# A nanobody against a peptidase C39-like protein

The target is a peptidase C39-like domain-containing protein from Bacilli, and the binder is a 113-residue nanobody.

Target sequence: MRVLLNVNGRSQYSSDIRPEYQNSACGPTTAHVILNYLCEDETIRTKDVNELYKFLGGTKIGLFKWRMIRNLRRLLGEDWCIEECTLTQAIEQLRLGNPVAMKFDVYFTGQFLKNYTPLYKYHWVPLIGYEIKDNELYLTIHDNGGRNRDSQIRTFKYDDNRKILSFVKIEKEKH

Starting nanobody: EVQLVESGGGVVQPGGSLRLSCVASRIRFKSRNFAWYRQTPGNQRDWLATIAKFGQRLYADSVKGRFTVSRDNAKNTVYLQMNSLRPEDTALYYCRDVWSNYWGQGTLVTVSS

Predicted starting complex, target first:
Amino acid sequence: MRVLLNVNGRSQYSSDIRPEYQNSACGPTTAHVILNYLCEDETIRTKDVNELYKFLGGTKIGLFKWRMIRNLRRLLGEDWCIEECTLTQAIEQLRLGNPVAMKFDVYFTGQFLKNYTPLYKYHWVPLIGYEIKDNELYLTIHDNGGRNRDSQIRTFKYDDNRKILSFVKIEKEKH
Amino acid sequence: EVQLVESGGGVVQPGGSLRLSCVASRIRFKSRNFAWYRQTPGNQRDWLATIAKFGQRLYADSVKGRFTVSRDNAKNTVYLQMNSLRPEDTALYYCRDVWSNYWGQGTLVTVSS
Repeated sequence: MRVLLNVNGRSQYSSDIRPEYQNSACGPTTAHVILNYLCEDETIRTKDVNELYKFLGGTKIGLFKWRMIRNLRRLLGEDWCIEECTLTQAIEQLRLGNPVAMKFDVYFTGQFLKNYTPLYKYHWVPLIGYEIKDNELYLTIHDNGGRNRDSQIRTFKYDDNRKILSFVKIEKEKH
Repeated sequence: EVQLVESGGGVVQPGGSLRLSCVASRIRFKSRNFAWYRQTPGNQRDWLATIAKFGQRLYADSVKGRFTVSRDNAKNTVYLQMNSLRPEDTALYYCRDVWSNYWGQGTLVTVSS
């Protein structure tokens, strides 16, 4: 089974993002990408990455997961479910056409293992797809760009990264 | 308030075809993802297919190649074309507006010889 959502990626290093934010803007950029995909609300569409960086409580060392969740709840209101979720719940969101905020963070586990080589040590990305092939789960993301390049779609093995991944679902609840 | 009305269910022989319709009202139809589910008594609803905004089509392995989901934005309608029907496809079929998490009342499909 394979899912790949048509999500437009964005570089966290884009020239319209403040230079002082760029190296730590992966969380706000991830939120921006997902909200633009999900939302028709004009108030959300007017918030750029710089505004989200401040509103979500971004720091020079990144955006803490609890701040992402708390401050998205404040931004979007009670009509939204913003919470950490399981891999199974993230896959269910993708099946329903919803991207998921995903975080790599070695500081919780695994960073001291010599044989553990995750795709990122610390990074927020929009999760936009998955594939199960030969009993292996592959995840597909926008990478949020790099210096002098736009966001690229990347695919990686879940098992190679599972110890440091976490997922935040963002969905509107029935009013 | 969002309303979803499924129709097109009925009795059909194995190998037959049916087209289900889901008419939506009081929503911004173009901007919504819609999903089809089915349910048998005593079981949870099984996801079958999603038609995302912008037209992406997603299928469960159990129906891929037999079922086709589509939408007509001018009629605010989602379709599920079901081909090569099998007795195990007998179920109550539901349409869901994913964004608002509203569900229709369902339409019954019975596949029997």

Residues are numbered sequentially along each chain, without an antibody numbering scheme. All structures and changes in binding are computed, and none is confirmed by measurement.

The nanobody sits across the target's N-terminal strand and two helix ends. In CDR1, R28 forms a salt bridge with target E40, S31 hydrogen-bonds to the same residue, and N33 bonds to the backbone of target L96 and G97. In CDR2, T50, K53 and Q56 also bond to target backbone, and L58 rests on target V3. In CDR3, V98 meets target L96, and W99 lies against target L38, W80 and K172. Framework W47 and D61 touch target M1.

Each variant is built on and compared with the best design so far, called the parent. Mutations always refer to the binder.

## R28H/S31K/T50H/V98E

In the parent, R28 and S31 hold target E40, T50 bonds to the backbone of target R95, and both T50 and V98 touch target L96. Predicted binding by the variant falls far behind the parent's. No reliable pose emerges. Losing a salt bridge and placing a charge beside a leucine could both be costly.

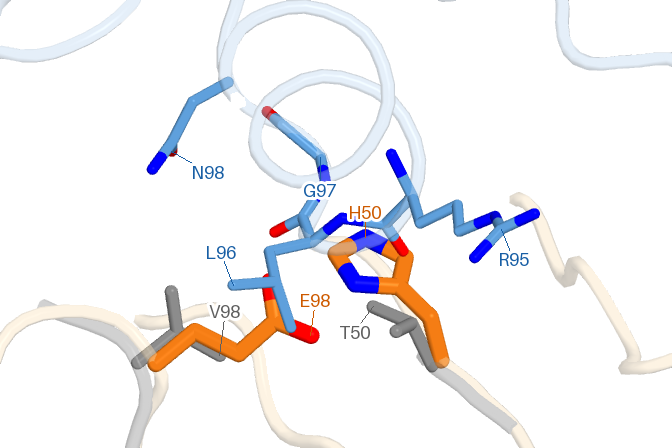
V98E and T50H on the parent's pose near target R95, L96 and G97, with old side chains gray, new ones orange and target residues blue. Dashes in these pictures mark polar contacts in a single prediction; only those that persist from model to model count as bonds in the text.

## S100T

Binder S100 only grazes target K174. The variant is expected to keep about the parent's affinity. Threonine packs against K174, while binder Q56 loses contact with target L5. The added methyl group seems to offer little net benefit, and serine stays.

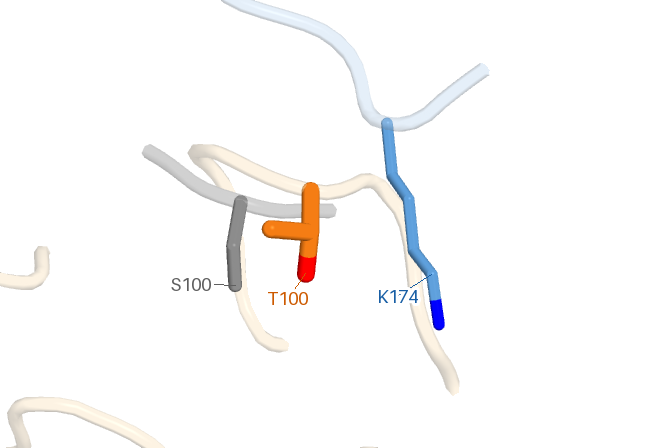
S100T beside target K174.

## A35I/W99M/S100D/Y102D

Of these binder residues, only W99 packs substantially, against target L38, W80 and K172. A35 brushes target L96, while S100 and Y102 skim the target's C-terminus. In the model, this variant may well bind far less tightly than the parent. Its placement is uncertain, but losing the broad aromatic face at position 99 is one possible cause.

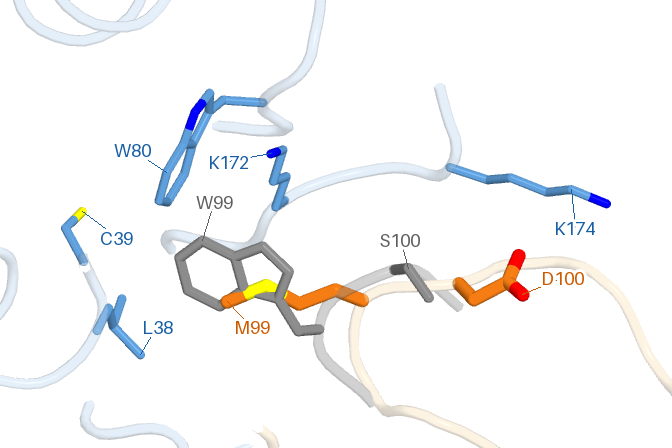
W99M and S100D on the parent's pose near target L38, W80, K172 and K174.

## S31Q/T50V/F54Y/W99Y

Binder S31 and T50 bond to target E40 and R95, F54 lightly touches target Y37, and W99 covers the patch around target W80. The calculations indicate that these mutations strongly disfavor complex formation. They yield no dependable pose. Valine matches threonine's shape but lacks its hydroxyl, which may matter, though the four mutations cannot be separated.

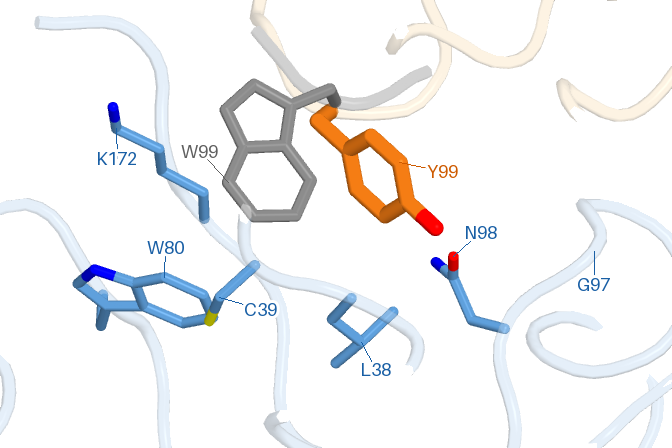
W99Y on the parent's pose near target L38, W80 and K172.

## S31I/K53M/R96W/S100G

Binder S31 bonds to target E40, and K53 to the backbone of target Y37. Binder R96 and S100 make only glancing contacts. The modelled interface is likely much worse than the parent's, and the binder finds no settled position. Isoleucine and methionine cannot donate side-chain hydrogen bonds, a plausible part of the loss.

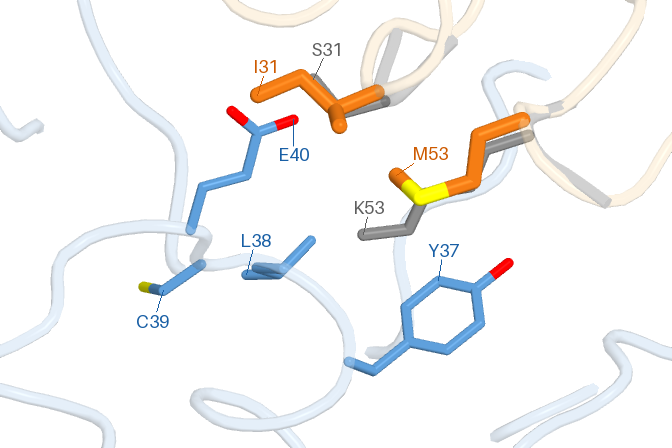
K53M and S31I on the parent's pose near target Y37, L38 and E40.

## W99Q/S100Y

Binder W99 rests on target L38, W80 and K172, while S100 scarcely reaches target K174. Predicted binding by this variant trails the parent's. The pose is unreliable, but polar glutamine is probably a poor substitute for an aromatic ring on these largely nonpolar surfaces.

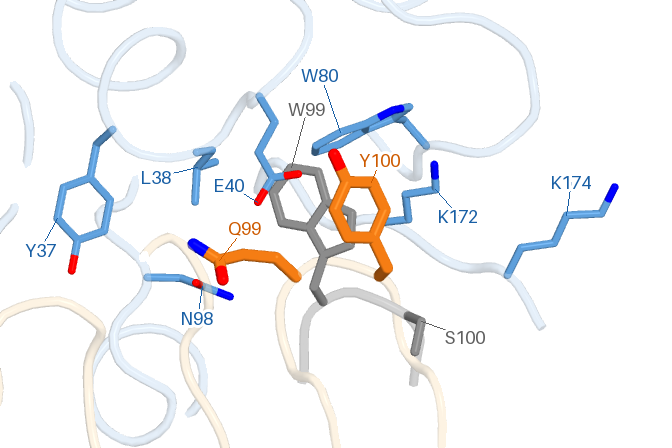
W99Q and S100Y near target L38, W80, K172 and K174.

## A52T/W99F

Binder A52 has no persistent target contact, and W99 again starts against target L38, W80 and K172. The variant is predicted to gain a great deal of affinity, and it becomes the parent. F99 keeps target W80 and K172 but leaves L38, T52 grazes target G97, and binder Q56 lets go of target L5. A smaller nonpolar ring may seat more easily, but the contacts do not explain so large a gain, and neither mutation is tested alone.

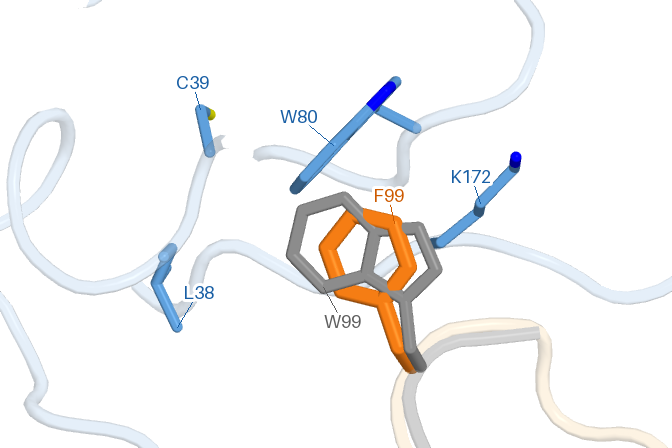
W99F beside target L38, W80 and K172.

## K53L/L58S/S100A/Y102V

Binder K53 bonds to the backbone of target Y37, and L58 covers target V3. S100 and Y102 contribute little or no contact. By prediction, this variant may well bind much more weakly than the parent. No convincing pose is found. Removing a hydrogen-bond donor and a hydrophobic contact together probably loosens CDR2.

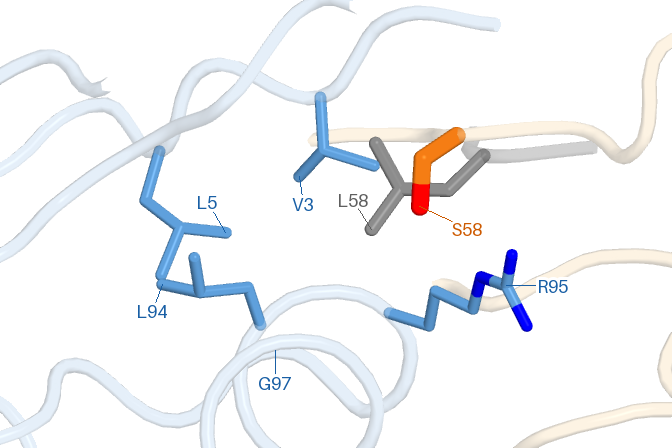
L58S near target V3, L5 and L94.

## S31R/N33S/T50Y/K53P

All four binder residues make hydrogen bonds: S31 to target E40, and N33, T50 and K53 to the backbone of target L96, R95 and Y37, respectively. The calculations weigh heavily against complex formation by the variant. They give no trustworthy pose, perhaps because side chains of such different reach and shape cannot rebuild these bonds.

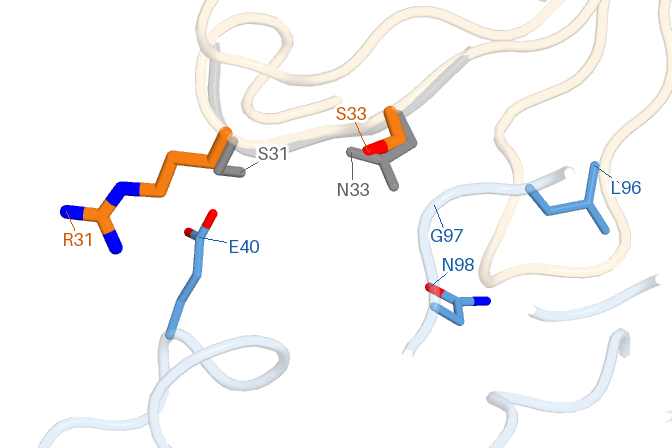
S31R and N33S on the parent's pose near target E40, L96 and G97.

## K53R

Binder K53 bonds to the backbone of target Y37, at the end of a helix. The modelled interface is likely better than the parent's, and the mutation is carried forward. Arginine bonds to the backbone of both target Y37 and L38 and packs against L38, while binder Q56 gains packing on target N6. A guanidinium group can donate to several carbonyls at once, which probably suits this helix end. That reading also fits the losses in the combinations that put methionine, leucine or proline here.

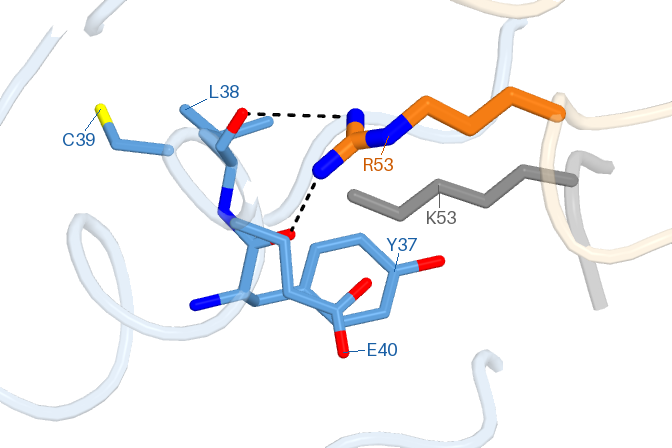
K53R beside target Y37, L38 and C39.

## S31G

In the current parent, binder S31 no longer has a steady contact. The variant is expected to retain roughly the parent's affinity. Glycine just brushes target E40, and the serine side chain appears dispensable by this stage. The parent is unchanged.

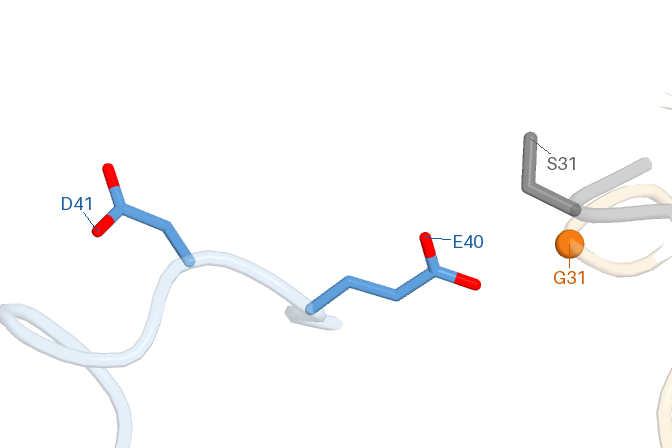
S31G near target E40 and D41.

## L58P

Binder L58 lies against V3 in the target's N-terminal strand. Taken alone, this mutation may well weaken predicted binding severely. Proline still touches V3, so the contacts do not account for the loss. It lacks a backbone NH and restricts the chain, and may therefore distort the binder strand that supports CDR2.

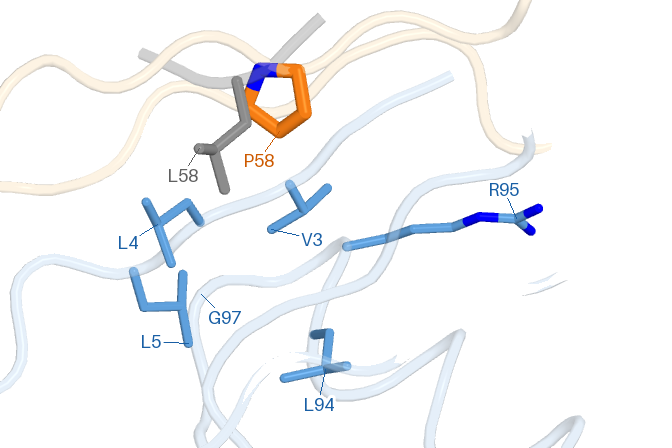
L58P near target V3, L4 and L5.

## F29V/S31G/N33H/G55D

Only N33 among these binder residues holds a steady contact, a hydrogen bond to the backbone of target L96. The calculations indicate that the combination favors complex formation, and it becomes the parent.

H33 packs on target G97, bonds to its backbone and also bonds to target N98. G31 grazes target E40, while V29 and D55 make no lasting contact. Elsewhere, binder R32 and R96 form salt bridges with target E40 and E171, respectively, and binder Y37 meets target L96. Binder R53 gives up its bond to target L38. Histidine's compact polar ring may suit this loop, but the gain can only be credited to the whole set.

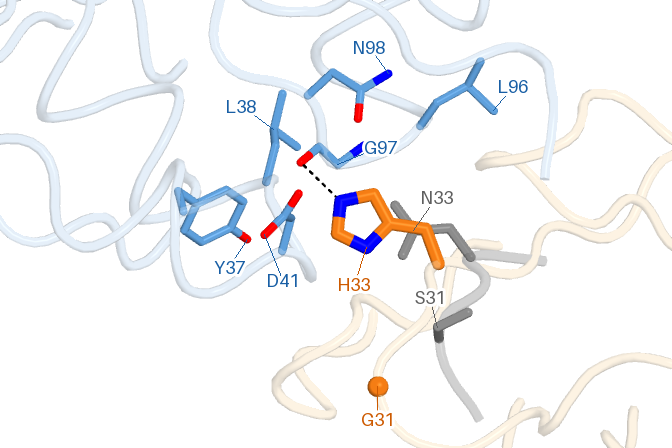
N33H and S31G near target D41, L96, G97 and N98.

## T52S/F99Y

Binder T52 lightly touches target Y37 and G97, and F99 now lies against target L38 and E40. The modelled interface is likely far poorer than the parent's. Although both mutations are conservative, no stable placement results. The tyrosine hydroxyl may be hard to accommodate, or the threonine methyl may help shape CDR2.

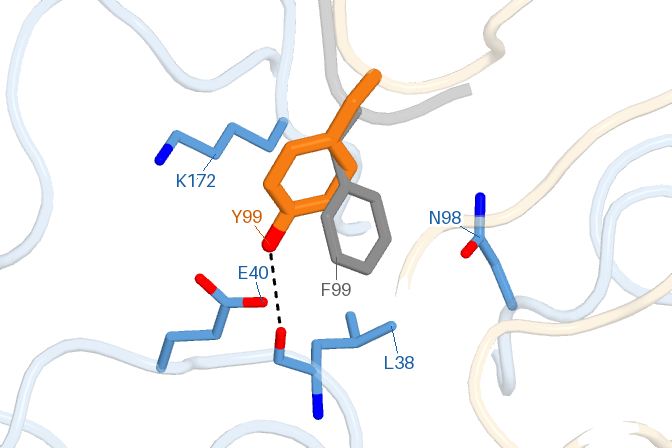
F99Y near target L38, E40, N98 and K172.

## R26L/G31D/T50D/F54D

Binder T50 contacts target R95 and L96, F54 packs on target Y37, G31 skims target E40, and R26 has no regular partner. Predicted binding by the variant drops far below the parent's. Without a reliable pose the cause is uncertain, but the aspartates would bring negative charge near target E40 and onto sites of nonpolar packing.

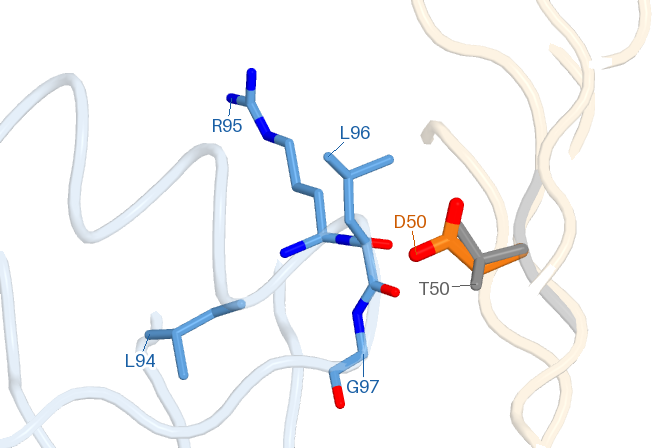
T50D on the parent's pose near target R95, L96 and G97.

## G31A/H33Y/A35F/F99Y

Binder H33 bonds to target G97 and N98, and F99 rests on target L38 and E40. G31 and A35 make only faint contacts. The variant is expected to lose much of the parent's affinity, and its pose is unresolved. Every mutation enlarges a side chain, so crowding is a reasonable guess.

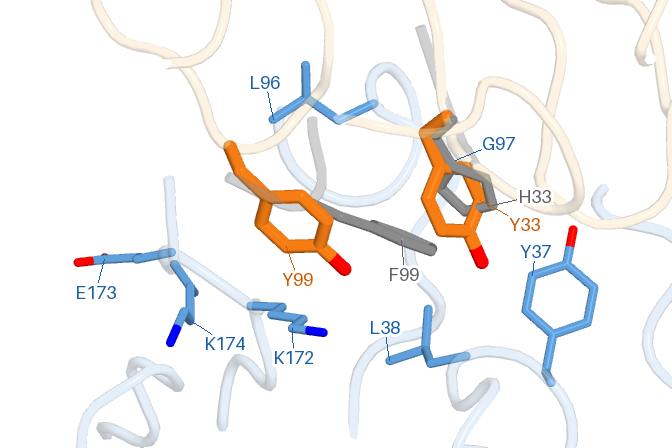
H33Y and F99Y near target L38, L96, G97 and K172.

## R32Y/H33Y/R53G/L58N

Binder R32 pairs with target E40, H33 and R53 bond to target backbone at G97 and Y37, and L58 covers target V3. In the model, this variant may well bind far less tightly than the parent. It has no credible pose, probably because several anchors change at once.

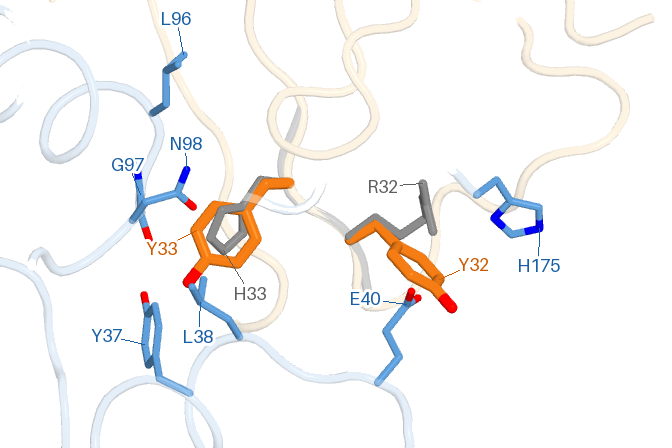
R32Y and H33Y on the parent's pose near target E40, G97 and N98.

## What the target wants from a binder

The best design carries A52T/W99F, K53R and F29V/S31G/N33H/G55D. It is predicted to bind far better than the starting nanobody, with a confidently modelled interface.

Final sequence: EVQLVESGGGVVQPGGSLRLSCVASRIRVKGRHFAWYRQTPGNQRDWLATITRFDQRLYADSVKGRFTVSRDNAKNTVYLQMNSLRPEDTALYYCRDVFSNYWGQGTLVTVSS

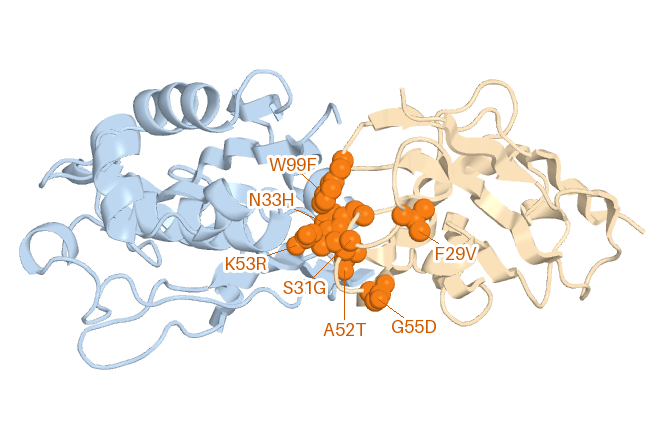
The whole final complex, with the target pale blue, the binder pale orange and side chains that differ from the start as orange spheres.

The predictions favor side chains that hydrogen-bond to the target's exposed backbone: binder R53 at target Y37, H33 at target G97, T50 at target R95, and Q56 at target L4 and N6. The evidence is cleanest for arginine at position 53, which is tested alone. Binder R32 and R96 supply positive charge for target E40 and E171.

The favored design surrounds these bonds with hydrophobic packing: binder L58 on target V3, binder F54 on target Y37, binder Y37 and V98 on target L96, and binder F99 on target L38. Phenylalanine is the best-supported choice at position 99, in company with T52. Small exchanges at binder positions 31 and 100 make little predicted difference.

The predictions argue against proline at binder position 58. They also disfavor combinations that replace T50, remove the donor at 53, or put tyrosine at 33 or 99, though none of those mutations is judged in isolation.